Side-chain swaps in a minibinder against a DUF1828 protein

The target is a DUF1828 domain-containing protein from Lactobacillales, possibly just one domain of it.

Target sequence: MELFLTDEEANRLIKMFKQALEKYNIQLKEIDKGEILLHGFGDVENEEFRLIYKISPENKVINLIECKYNYCLFRININNNFHKNADGTRIQGNRINIFSEEESFLKGDGKTYMKAFPLPFENAIRNTSDFFELFEDVVNFANIIKNDDLIISIQGSLL

Starting binder: QELSARARAILERARSGEDGRSPSDLFKQLDPEDLEAFREYFIFGGDDYPWPIFLSAVEDLLR

All structures and binding outcomes here are computed predictions, untested by experiment.

Round 1. The starting binder is the template, meaning the best design so far. Its R39, in helix 3, forms a salt bridge with target E35 while lying near the like-charged target R50. Its S56, in helix 4, hydrogen-bonds to target N70. How is binding affected by R39Y+S56N?

Result: Negatively, the prediction says, so the template stays. N56 keeps the hydrogen bond, but Y39 only grazes target R50 and I52. The lost salt bridge is a likely cost.

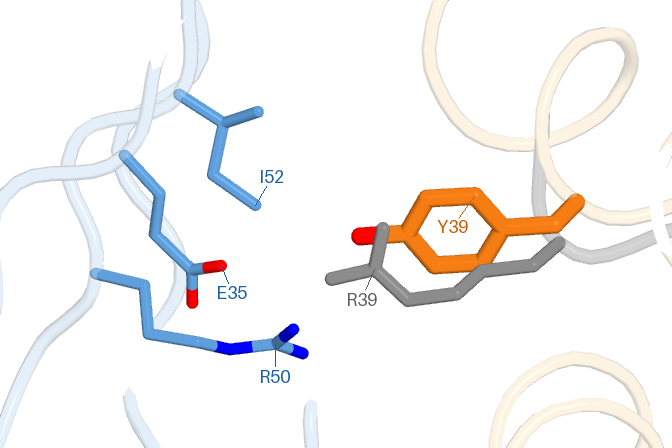
R39Y beside target E35, R50 and I52, with the old side chain gray, the new one orange and target residues blue. These views use one predicted model apiece and draw its polar contacts as dashes; a bond that most other predictions lack is treated as absent in the text.

Round 2. Binder F44, in helix 3, nestles against target K33, I52, Y53, K54 and V61. Binder P52, in helix 4, rests on target N70, Y71 and Y113. What's the verdict on F44W+P52A?

Result: Unfavourable, with far weaker predicted binding and no reliable bound structure. Tryptophan may be too bulky, or alanine may offer too little surface and rigidity.

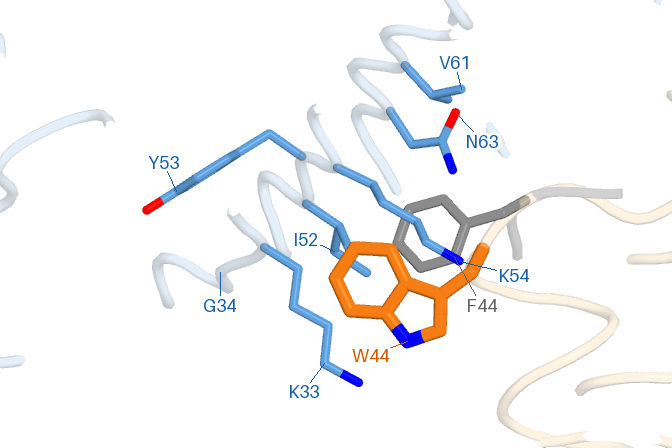
F44W with target K33, I52, Y53, K54 and V61.

Round 3. In helix 3, binder E40 pairs with target K33 and K54. Binder I43 touches target I52 and makes backbone hydrogen bonds to target N63 and R75. Is E40D+I43A affinity-enhancing, affinity-reducing or affinity-neutral?

Result: Strongly affinity-reducing in the model, which cannot place the binder with confidence. Both side chains shorten, perhaps leaving the lysines out of reach and target I52 poorly covered.

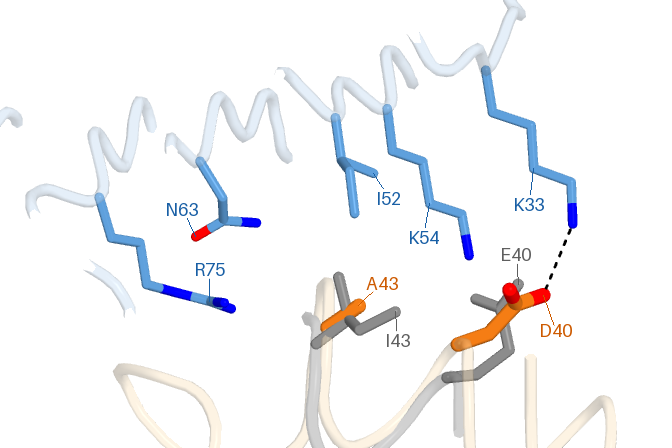
E40D+I43A with target K33, I52, K54, N63 and R75.

Round 4. In the loop after helix 3, binder D47 pairs with target R95 and touches target N97, while binder Y49 lies against target Y113 and M114. True or false: would D47Y+Y49I favour binding over the template?

Result: False; predicted binding is far worse, with no dependable pose. Losing a charge pair, aromatic packing or both could be responsible.

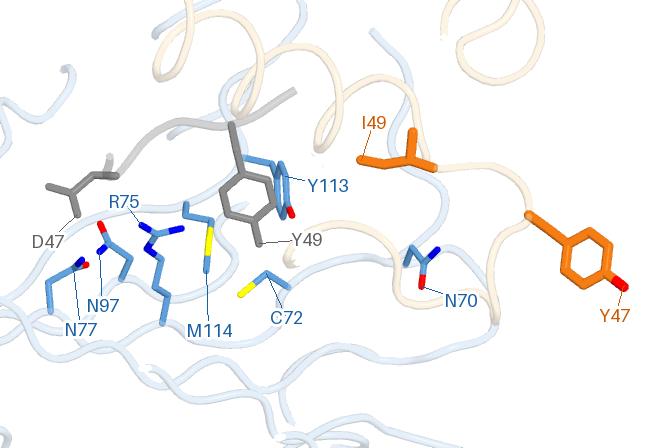
D47Y+Y49I overlaid on the template's pose, near target R75, N97, Y113 and M114.

Round 5. Binder R15, in helix 1, sits near another positive charge, target K111. Binder G45, in helix 3, brushes target R75. How is binding affected by R15P+G45D?

Result: It isn't, really, by prediction, and neither swap is kept. P15 makes no lasting contact and D45 still only brushes target R75, suggesting that both lie at the interface's edge.

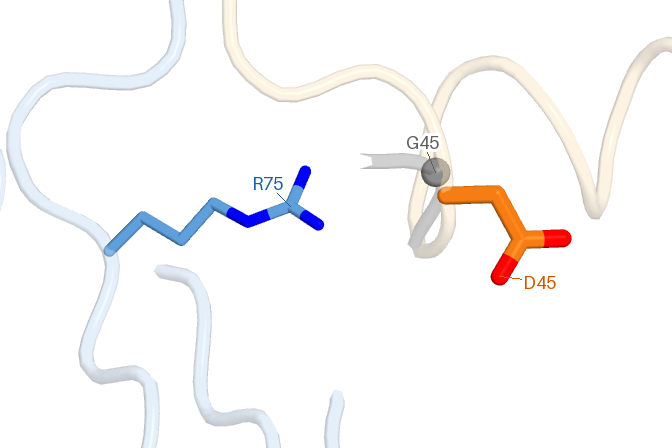
G45D beside target R75.

Round 6. Binder R39 and D47 form salt bridges with target E35 and R95, respectively. What's the verdict on R39M+D47Q?

Result: Unfavourable, with much weaker computed binding and an uncertain placement. Neutral side chains cannot keep either bridge, which may explain the drop.

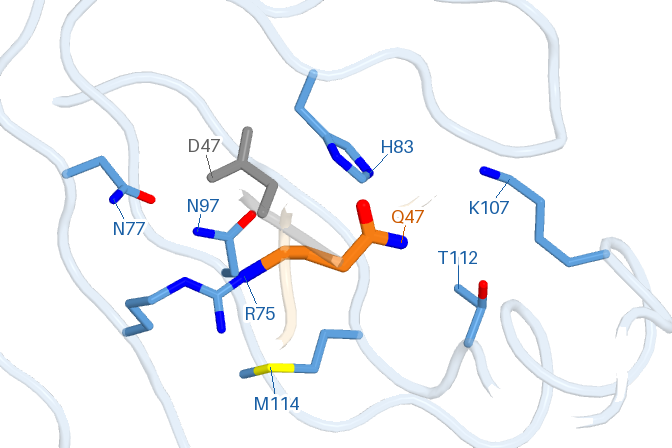
D47Q with target R75, N77, H83, N97 and M114.

Round 7. Binder R39 pairs with target E35, and binder Y49 leans on target Y113 and M114. Is R39E+Y49R affinity-enhancing, affinity-reducing or affinity-neutral?

Result: Sharply affinity-reducing, as modelled, and no trustworthy complex emerges. E39 may repel target E35, while R49 would bring positive charge toward target R75 and K111.

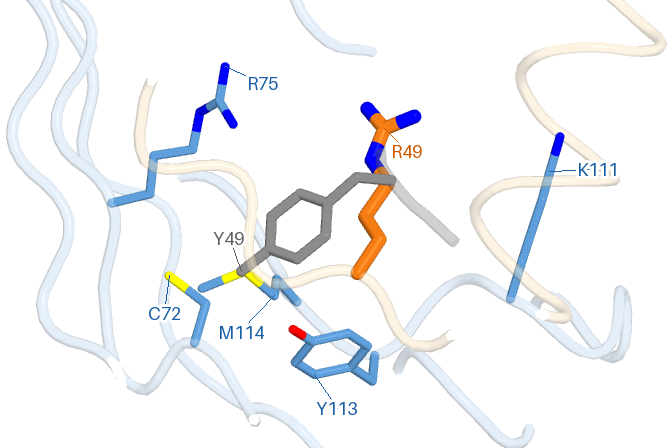
Y49R overlaid on the template's pose, near target C72, R75, K111, Y113 and M114.

Round 8. The backbone of binder loop residue G46 hydrogen-bonds to target R75, and its neighbour D47 pairs with target R95. True or false: would G46D+D47L favour binding over the template?

Result: False; predicted binding is about the same, and the template stays. D46 has no stable contact, but L47's backbone takes over target R75, and binder D48 now pairs with target R95. The loop apparently compensates, so D47 itself can be spared.

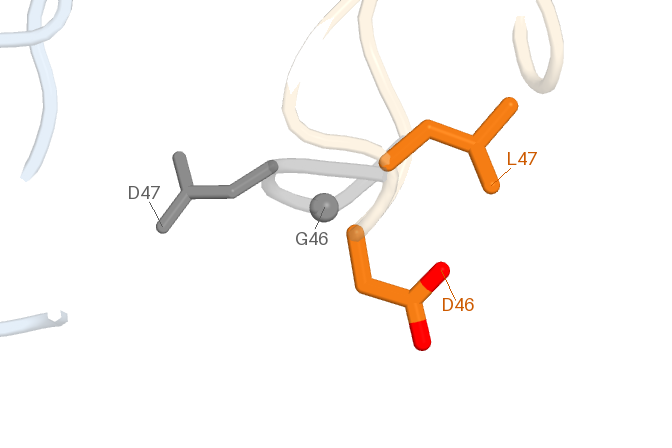
G46D+D47L, with the old binder overlaid on the new pose.

Round 9. Binder D47 contacts target R95 and N97, while P50, in the same loop, skims target Y113. How is binding affected by D47S+P50M?

Result: Negatively, in the model. The binder shifts: S47 moves against target Y113 and M114, M50 finds no steady partner, and binder I43 loses its backbone bond to target N63. New packing elsewhere seems not to repay the lost polar contacts.

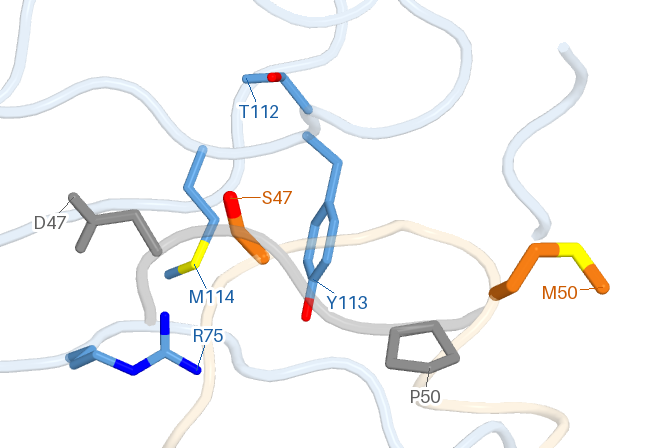
D47S+P50M near target R75, T112, Y113 and M114, with the old binder overlaid on the new pose.

Round 10. Binder loop residue D48 lightly contacts target H83, K111 and T112, and binder P50 just reaches target Y113. What's the verdict on D48S+P50L?

Result: Unfavourable, with far weaker predicted binding and no settled pose. Such faint contacts don't explain the loss; these residues may help shape the loop.

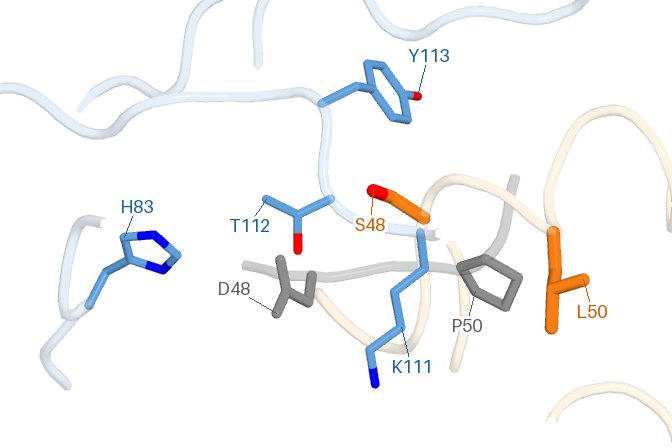
D48S+P50L overlaid on the template's pose, near target H83, K111, T112 and Y113.

Round 11. Binder R15 lies near target K111, and binder I43 covers target I52 while its backbone holds target N63 and R75. Is R15E+I43L affinity-enhancing, affinity-reducing or affinity-neutral?

Result: Affinity-enhancing, by prediction, and this becomes the template. L43 keeps those contacts and E15 grazes target K111. Binder F42 gains a backbone bond to target R75, while binder L55 leaves target N70. Relief of charge repulsion, a better fit by leucine, or both may contribute.

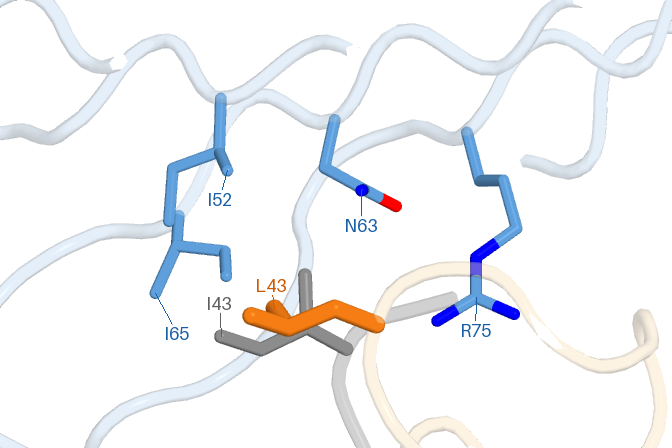
I43L with target I52, N63, I65 and R75.

Round 12. Binder L43 and F44 both cover target I52, and F44 also reaches target K33, Y53, K54 and V61. True or false: would L43V+F44V favour binding over the template?

Result: False; it is predicted to disfavour binding heavily. V43 keeps its contacts and adds target I65, but V44 reaches only target I52 and K54. Valine probably underfills the ring's site, and its branching near the backbone suits helices poorly.

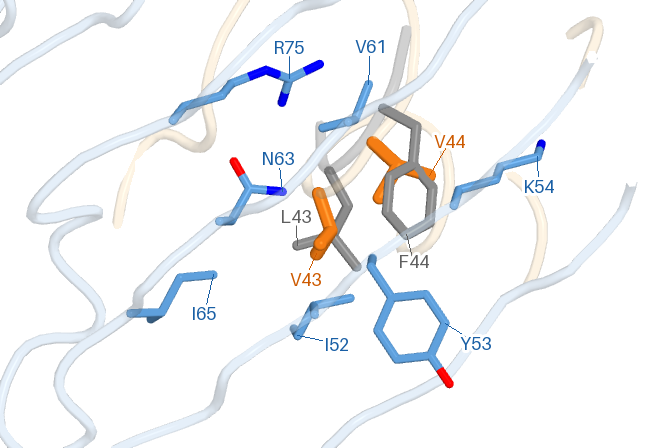
L43V+F44V with target I52, Y53, K54, V61 and I65.

Round 13. In the current template's loop, Y49 only grazes target R75, and W51 rests on target K111. How is binding affected by Y49P+W51P?

Result: Positively, as computed, and both swaps join the template. P49 fits against target C72, R75, Y113 and M114, and P51 against target M1 and K111. The prolines may stiffen the loop in a shape that presents their compact rings to the target.

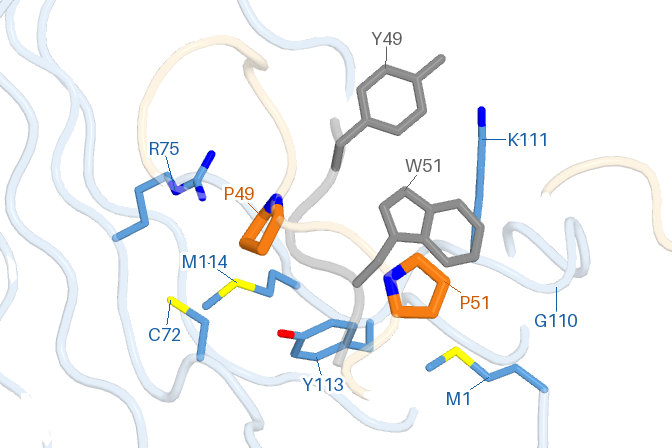
Y49P+W51P with target M1, C72, R75, K111, Y113 and M114.

Round 14. Binder L43 sits on target I52, and binder P51 on target M1 and K111. What's the verdict on L43V+P51Q?

Result: Unfavourable, with far weaker modelled binding. V43 retains its contacts, but Q51 loses target M1. Binder E15 also loses the template's salt bridge to target K111, binder F42 its bond to target R75, and binder P49 its contact with target C72. Either swap might unsettle the helix and adjoining loop.

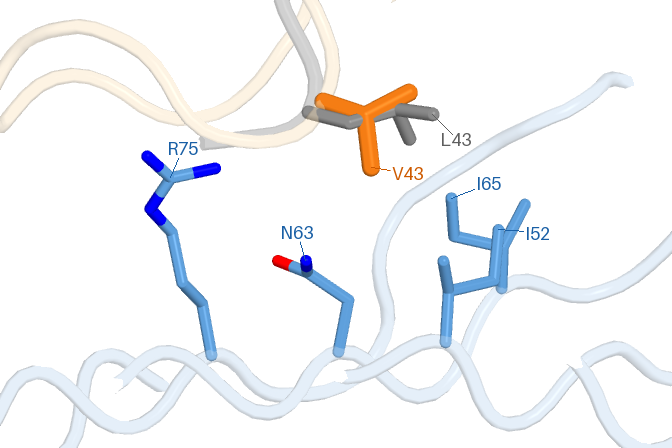
L43V with target I52, N63, I65 and R75.

Round 15. Binder F44 spans target K33, I52, Y53, K54 and V61, and binder S56 hydrogen-bonds to target N70. Is F44L+S56N affinity-enhancing, affinity-reducing or affinity-neutral?

Result: Strongly affinity-reducing, the model says. N56 keeps its bond and adds one to target Y69's backbone, but L44 misses target K33 and V61. Leucine probably lacks the ring's reach, though N56 may share the blame.

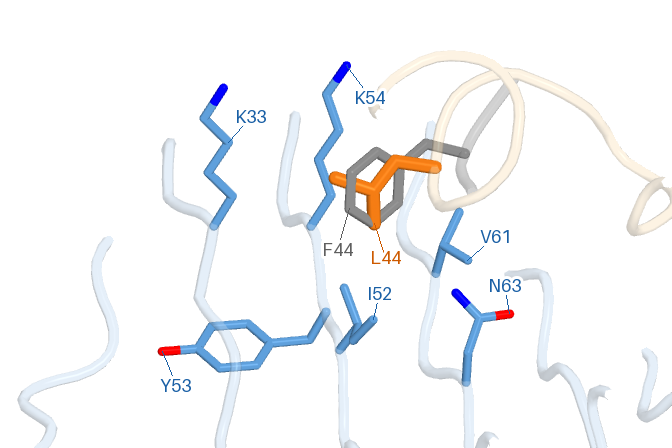
F44L with target K33, I52, Y53, K54 and V61.

Round 16. Binder R39 pairs with target E35. Binder E59, in helix 4, pairs with target R50 and hydrogen-bonds to target N70. True or false: would R39M+E59D favour binding over the template?

Result: False; binding is expected to weaken. D59 keeps both interactions, whereas M39 has no lasting partner, making the lost bridge the likelier cause.

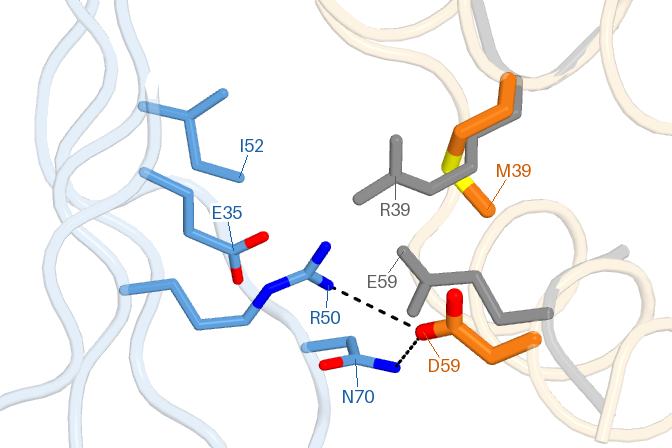
R39M+E59D with target E35, R50, I52 and N70.

Round 17. Binder R39 bridges to target E35, and binder L43 lies against target I52. How is binding affected by R39S+L43Q?

Result: Very negatively, by prediction. Q43 keeps leucine's contacts and adds a hydrogen bond to target R50, but S39 holds nothing steadily. That bond probably cannot offset a lost salt bridge and a polar group beside nonpolar target I52.

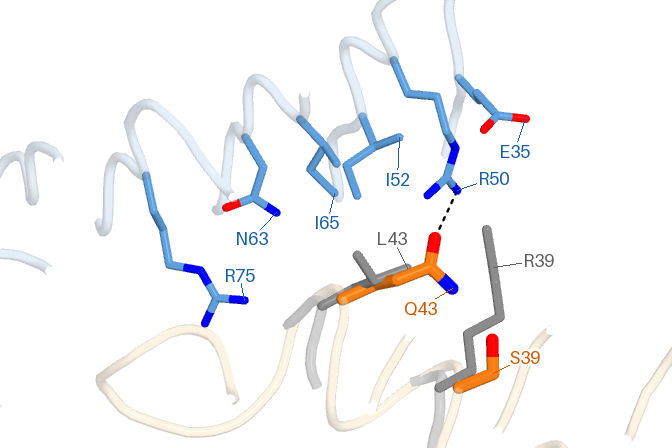
R39S+L43Q with target E35, R50, I52, N63, I65 and R75.

The best design carries R15E+I43L+Y49P+W51P. It has a confidently modelled interface and is predicted to bind far better than the starting binder.

Final binder: QELSARARAILERAESGEDGRSPSDLFKQLDPEDLEAFREYFLFGGDDPPPPIFLSAVEDLLR

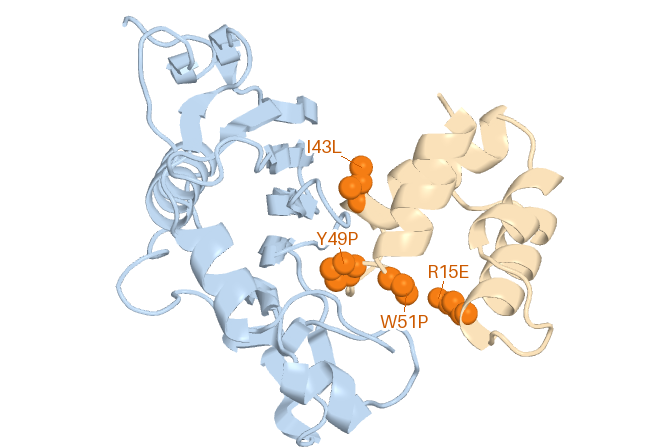
The final complex, with the target pale blue, the binder pale orange and side chains changed from the start as orange spheres.

What does this target want? Every swap came paired, so single-position preferences are inferences. On binder helix 3, the predictions favour phenylalanine at 44 and leucine at 43 over the patch around target I52, with backbone bonds from the helix to target N63 and R75. They also favour complementary charges: binder R39 for target E35, binder E40 for target K33 and K54, and binder E15 for target K111.

In the binder's loop, they favour an acid at 47 or 48 that reaches target R95, and prolines at 49 to 51. On helix 4, the best design keeps P52 against target N70, Y71 and Y113, a small hydrogen-bonding S56, and an acid at 59 for target R50. The predictions argue against replacing binder R39, resizing F44, putting a small or polar residue at 43, or removing the loop's prolines, even when a new contact appears in exchange.